# Substitutions in a minibinder against a bacterial thioesterase domain-containing protein

The target is a bacterial thioesterase domain-containing protein.

Target sequence: MAEDIKFRHTMPVQIRFSDVDQFGHMNNSVYFSLYDLAKTTYIKDVFGSADWSKLAIVVANINANFFMPVFFSDHLVIETAVVHLGHKSFTLLQRAVTTDTHEVKCECRTVMVGYDLATKEPKLISEDYKKAICRYEEKTLEELSKG

Starting binder: DLPEPPEFFGMSFKESADDFKEAVEYMSSKYKPFQIILYDEKGKILYKYDSKDGKIYYRDKNGKFYEYKN

A model of the two together, with the target as the first chain:
């Protein structure tokens, strides 16, 4: 499933000494903060705004898989793509990848849900957001709904 | 007293669990996710957070989950 994903969105990462433990391994909390920053960057680039309250979407689930440790000497980017687009939700897939070898160190799946703050219920993703996702990912709604 | 999880990239239990707790606090301060799950390098759930009880759980070597209270 992940092997067929083409990522068109990348965010460079500057690894800091405070990001790694005494053995030089990146802390898990740092991964989540980098995914979050890249998520915000993606949303701004694709939807034109990173104001979560105006987007009427919430983060429902976050699932992270760690394959290999990241070291201070690694040169990373965070890749982000929408891999599933449903009626009331979409799923972001993000990977921390070395820039020279494209070695996937970890990945994170985040389910985003359209949400009505007044009723406290899931709601449809706006058609404008769906169109923006499809345009950016260069995929049809049908292709993304099968993921 | 409580069982320990499998090793995670050589990190001690306290290091990896506190690290996950910090990630949960960060994400919860910005969002209200229903669930956050961390899988180990073998693809098994190692830590999870569920907003229904607001608690963090870890998995021991036998697959049983315990609350992390530190």
């Amino acid at each position: 499933m992940a092997e067929d994903i083409k990522f068109r969105h990348t965010m460079p990462v500057q690894i800091r000494f405070s990001d790694v433990d005494q053995f030089g391994h990146m802390n898990n909390s740092v991964y989540f903060s980098l995914y979050d920053l890249a998520k915000t960057t993606y949303i701004k680039d694709v939807f034109g705004s990173a104001d979560w309250s105006k987007l009427a979407i919430v983060v429902a689930n976050i699932n992270a898989n760690f394959f290999m440790p990241v070291f201070f000497s690694d040169h990373l980017v965070i890749e982000t793509a929408v891999v599933h687009l449903g009626h009331k939700s979409f799923t972001l897939l993000q990977r921390a990848v070395t820039t020279d070898t494209h070695e996937v160190k970890c990945e994170c799946r985040t389910v985003m849900v359209g949400y009505d703050l007044a009723t406290k219920e899931p709601k449809l993703i706006s058609e404008d957001y769906k169109k923006a996702i499809c345009r950016y990912e260069e995929k049809t709604l049908e292709e993304l709904s099968k993921g | 007293d409580l069982p320990e999880p499998p090793e995670f990239f050589g990190m001690s239990f306290k290091e990896s669990a506190d690290d996950f707790k910090e990630a949960v606090e960060y994400m919860s301060s910005k969002y209200k996710p229903f669930q956050i799950i961390l899988y180990d390098e073998k693809g098994k759930i190692l830590y999870k957070y569920d907003s229904k009880d607001g608690k963090i759980y870890y998995r021991d070597k036998n697959g049983k989950f315990y609350e992390y209270k530190n």

All structures and binding effects described here are computed, and none has been measured.

## Step 1: A23Y

Q: Binder Ala23 lies in the helix, its contacts unknown because the starting design, our first parent, cannot be reliably placed on the target. How would A23Y change predicted engagement?

A: It weakens predicted engagement. The variant's placement is also uncertain, so contacts cannot explain why.

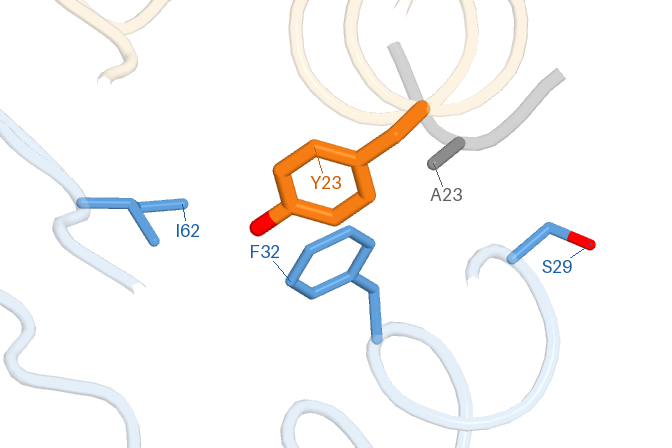
A23Y, with the old side chain gray, the new one orange, and target Ser29, Phe32 and Ile62 blue. In every panel, a dashed line is a polar contact in that particular model; the text counts only contacts that most of the models share.

## Step 2: L38F

Q: Binder Leu38 sits in the first strand, also without assignable contacts. I'm curious: does L38F leave the target more firmly bound in the model?

A: Yes, modelled binding is firmer, and this becomes the parent. The binder now docks convincingly, with Phe38 against target Asn28 and Phe66. The larger aromatic side chain probably fills this space better.

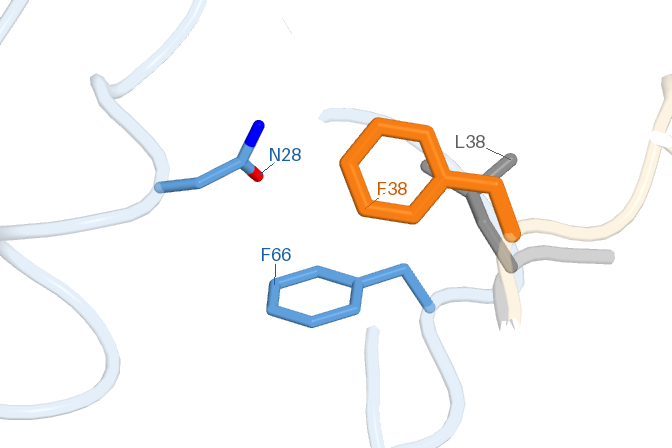
L38F with target Asn28 and Phe66, the old binder overlaid on the new pose.

## Step 3: E22Q

Q: Glu22, in the binder's helix, makes no lasting target contact. How does E22Q stack up against the parent on predicted binding?

A: Roughly level, so the parent stays. Gln22 finds no steady partner either, suggesting that this charge matters little.

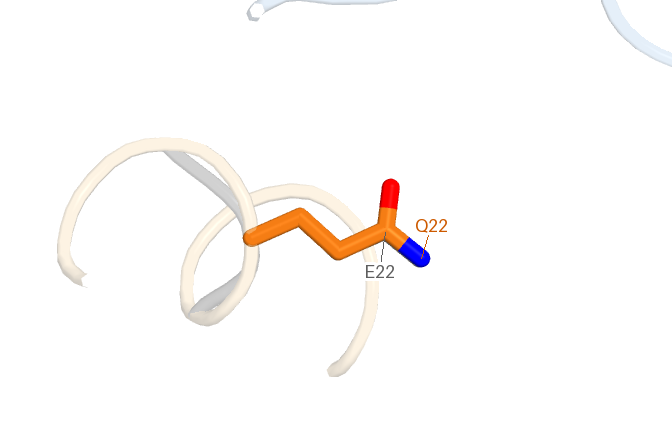
E22Q, with no target residue near enough to show.

## Step 4: E15V

Q: Glu15, in the binder's helix, rests against target Phe23. Could you check whether E15V gives the target a stronger predicted partner?

A: No, a far weaker one is predicted, and its placement becomes unreliable. Valine is shorter and less suited to helices, so it may miss Phe23 or unsettle the fold.

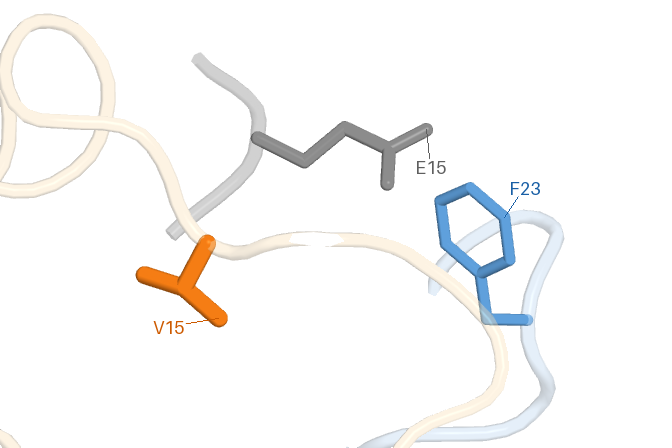
E15V overlaid on the parent's pose, with target Phe23.

## Step 5: M27F

Q: Met27 reaches from the binder's helix to target Phe32 and Ile62. Would M27F be preferred over the parent?

A: No, the parent is predicted to bind far better. The variant has no dependable docking position, perhaps because a rigid ring cannot fit where flexible methionine does.

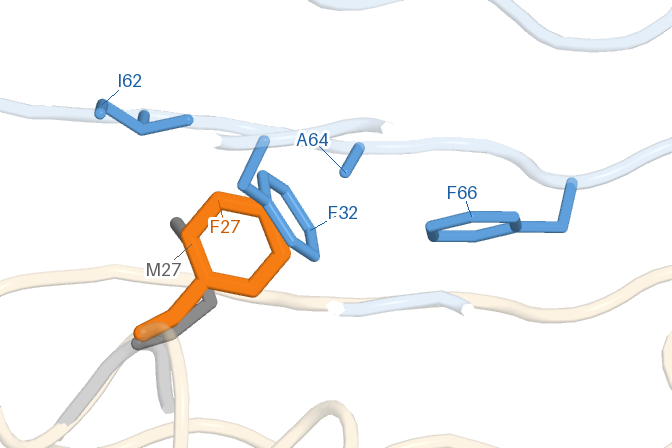
M27F on the parent's pose, with target Phe32, Ile62, Ala64 and Phe66.

## Step 6: F34S

Q: Phe34, in the binder's first strand, leans on target Ile62. So if I introduce F34S, does predicted binding go down?

A: Yes, predicted binding drops, and the bound arrangement becomes uncertain. Small, polar serine probably cannot replace the ring's hydrophobic contact.

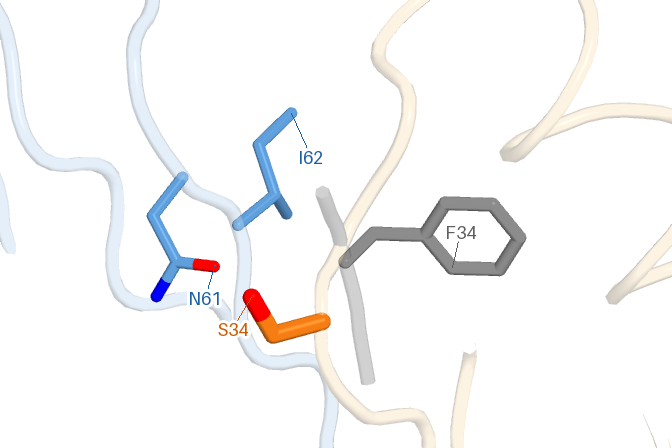
F34S on the parent's pose, with target Asn61 and Ile62.

## Step 7: Y26S

Q: Tyr26, in the binder's helix, lies against target Ser29 and Phe32. How would Y26S change modelled engagement?

A: It greatly weakens modelled engagement, leaving no trustworthy placement. Losing the ring likely removes a broad surface that fits against the target's helix.

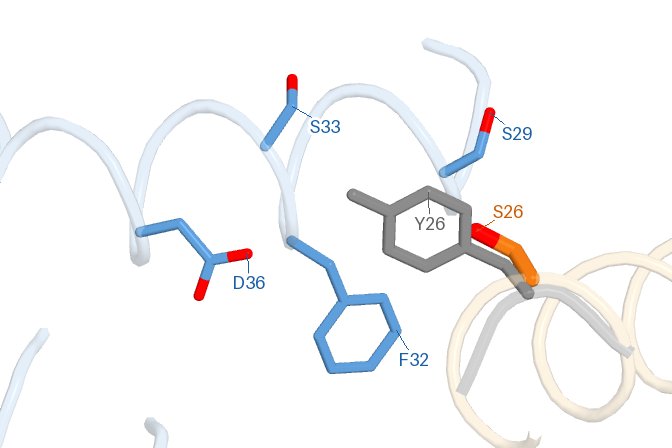
Y26S on the parent's pose, with target Ser29, Phe32, Ser33 and Asp36.

## Step 8: D40T

Q: Asp40, in a binder loop, only grazes target Phe67. Is D40T expected to hold the target more firmly than the parent does?

A: No, a looser hold is expected, with uncertain docking. So faint a contact hardly explains this, though aspartate may help shape the loop.

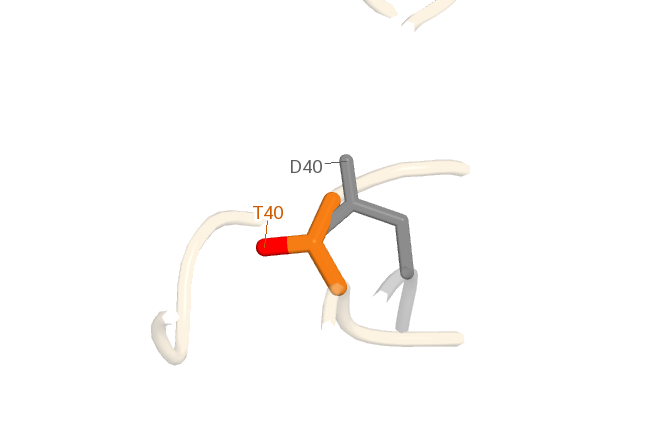
D40T, with no target residue close enough to draw.

## Step 9: M11L

Q: Met11, in a binder loop, touches target His25. How does M11L compare with the parent on predicted binding?

A: About level, so it is not kept. Leu11 touches target Phe23 and His25, and binder Asp19 gains a backbone hydrogen bond to target Asn28, while binder Phe38 loses contact with that residue. These changes may cancel out.

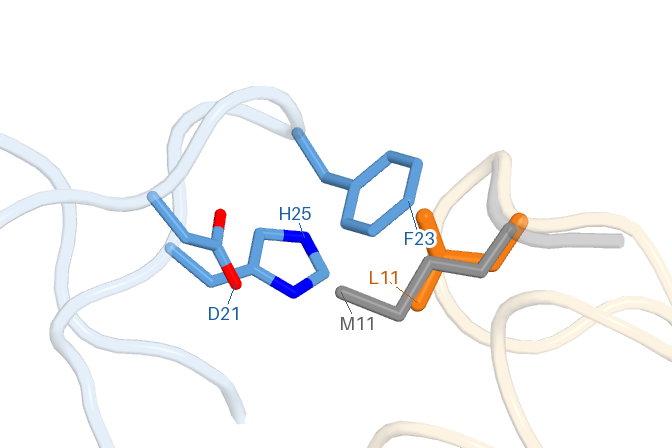
M11L with target Asp21, Phe23 and His25.

## Step 10: M27I

Q: Back in the binder's helix, Met27 contacts target Phe32 and Ile62. Could you check whether M27I makes a stronger predicted partner?

A: No, the prediction is a weaker partner that cannot be placed securely. Since both isoleucine and phenylalanine lose, methionine's slender, flexible shape seems to matter beyond its hydrophobicity.

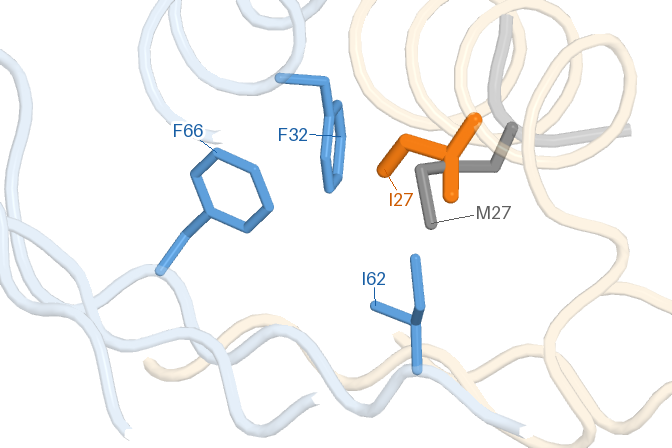
M27I on the parent's pose, with target Phe32, Ile62 and Phe66.

## Step 11: D40I

Q: The binder's loop residue Asp40 just brushes target Phe67. Would D40I be preferred for engaging the target?

A: No, the parent binds better in the model, and the variant's position is unresolved. Isoleucine and threonine both remove the charge and branch near the backbone, and either feature might disturb the loop.

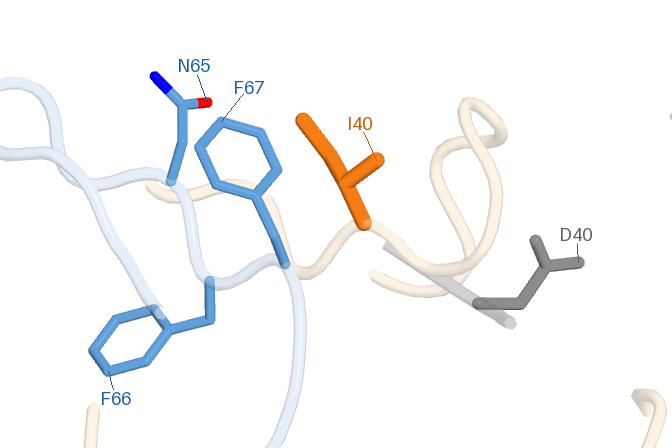
D40I on the parent's pose, with target Asn65, Phe66 and Phe67.

## Step 12: I37N

Q: Ile37, in the binder's first strand, forms backbone hydrogen bonds with target Ala64 and Phe66. If I introduce I37N, does predicted binding fall?

A: No, predicted binding rises sharply, and the substitution joins L38F in the parent. Asn37 keeps the backbone pairing and adds a hydrogen bond to target Asn65. Binder Asp19 also gains a backbone hydrogen bond to target Asn28, and binder Gln35 a hydrogen bond to target Asn61. An amide probably suits this asparagine-rich face of the target strand better than a hydrocarbon does.

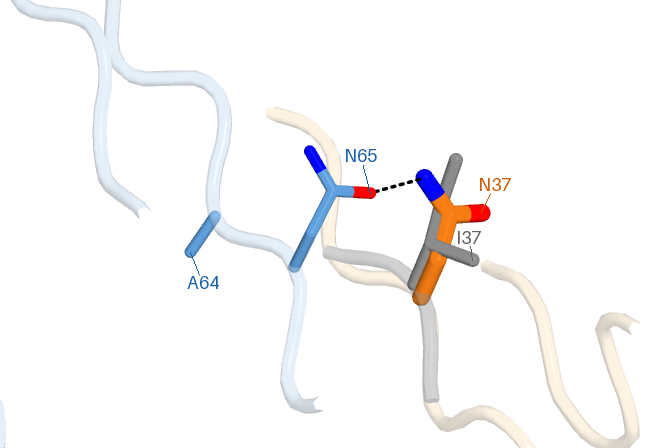
I37N with target Ala64 and Asn65.

## Step 13: P33N

Q: Pro33, in the same binder strand, touches target Ala60 and Asn61 and pairs with the backbone of target Ile62. How would P33N change predicted engagement?

A: It strengthens predicted engagement and is carried forward. Asn33 retains the Asn61 contact and Ile62 pairing while hydrogen-bonding to the backbone of Ala60. That bond may help, as may removing proline, which fits poorly in most strands.

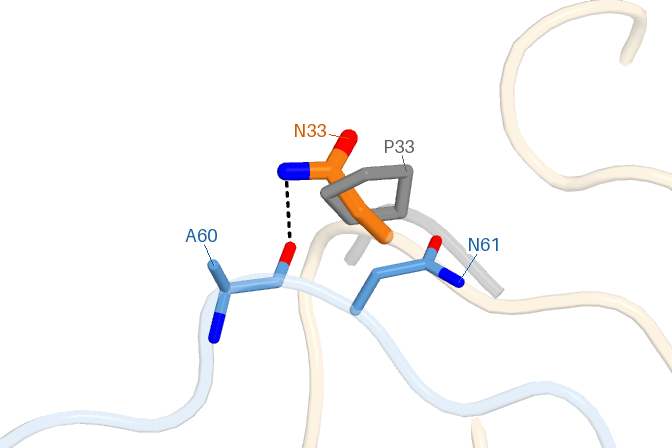
P33N with target Ala60 and Asn61.

## Step 14: K30A

Q: Lys30, in the binder's helix, forms a salt bridge with target Asp36. I'd appreciate your insight: does K30A make modelled binding firmer?

A: No, modelled binding is about as firm, and the parent stays. Ala30 has no persistent target contact, so the bridge apparently adds little, perhaps because water competes for both charges.

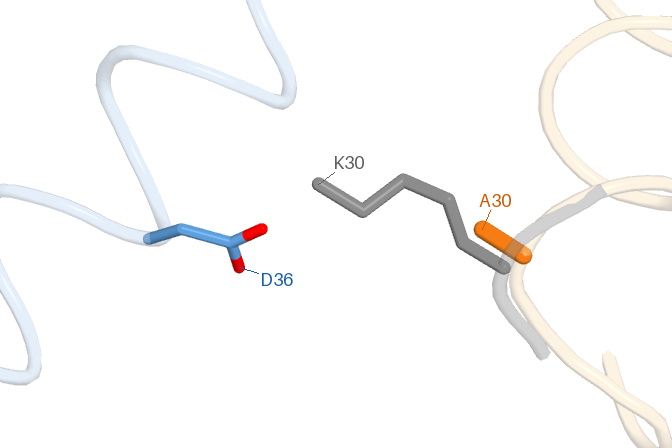
K30A with target Asp36.

## Step 15: Y39I

Q: Tyr39, in the binder's first strand, lies against target Asn65, Phe66 and Phe67, hydrogen-bonding to Asn65 and pairing with the Phe66 backbone. How does Y39I stack up on predicted binding?

A: Behind the parent. Ile39 preserves the packing and backbone pairing but loses the Asn65 hydrogen bond. Binder Phe9 newly touches target Phe67, and binder Asn33 hydrogen-bonds to target Asn61, but these gains apparently cannot make up for losing tyrosine.

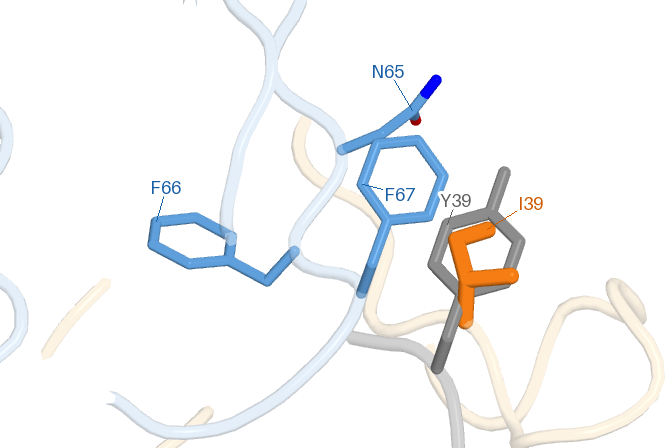
Y39I with target Asn65, Phe66 and Phe67.

## Step 16: N37D

Q: The binder's strand residue Asn37 pairs with the backbone of target Ala64 and Phe66 and hydrogen-bonds to target Asn65. Could you check whether N37D gives a stronger predicted partner?

A: No, a weaker one is predicted. Asp37 keeps the backbone pairing but, like isoleucine, lacks the Asn65 bond. Asparagine's side chain can donate a hydrogen bond, which likely sets it apart from both.

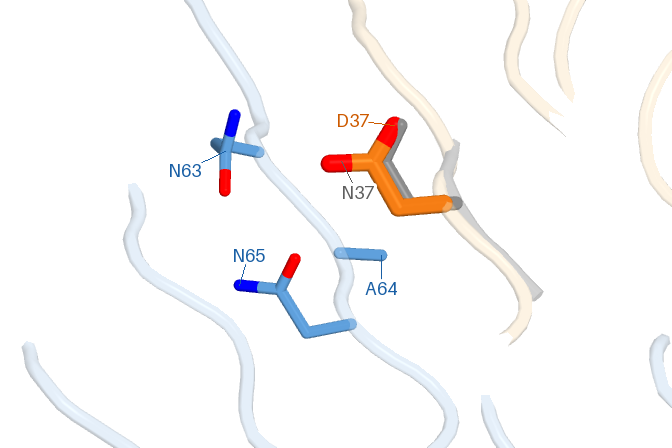
N37D with target Asn63, Ala64 and Asn65.

## The design with P33N+I37N+L38F

The best design overall carries P33N+I37N+L38F. It has a confidently modelled interface and is predicted to bind far better than the start.

Final binder: DLPEPPEFFGMSFKESADDFKEAVEYMSSKYKNFQINFYDEKGKILYKYDSKDGKIYYRDKNGKFYEYKN

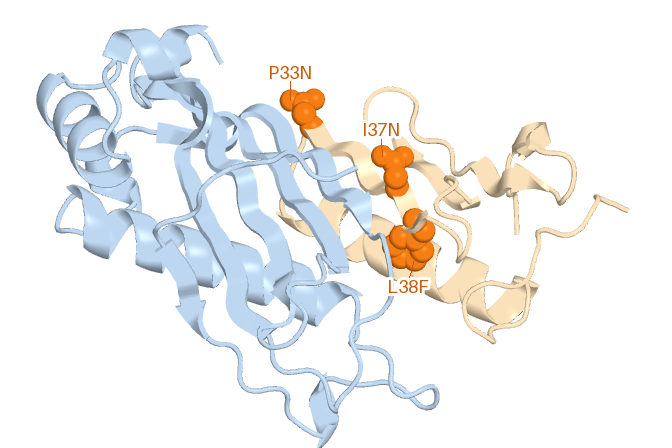
The final complex, with the target pale blue, the binder pale orange and the P33N+I37N+L38F side chains as orange spheres.

## What this target wants from a binder

The predictions favor a binder strand, residues 33 to 39, paired along the target backbone from Ile62 to Phe66. On one face, binder Asn33, Gln35, Asn37 and Tyr39 supply neutral hydrogen-bonding groups for the target's Ala60 backbone, Asn61, Asn63 and Asn65. On the other, hydrophobic binder residues Phe34, Ile36 and Phe38 cover target Ile62 and Phe66, with aromatic rings preferred over the alternatives tried at 34 and 38.

In the binder's helix, they favor aromatic Tyr26 and flexible Met27 against target Phe32, and long Glu15 beside target Phe23. Binder Asp40 is worth keeping despite its minimal contact, while positions 11, 22 and 30 tolerate the substitutions tried.

The predictions argue against shrinking binder residues 26 or 34 to serine, placing a ring or branch at 27, or putting tyrosine at 23. They also disfavor side chains that branch near the backbone at 15 or 40, and giving up the hydrogen bonds from 37 and 39 to target Asn65.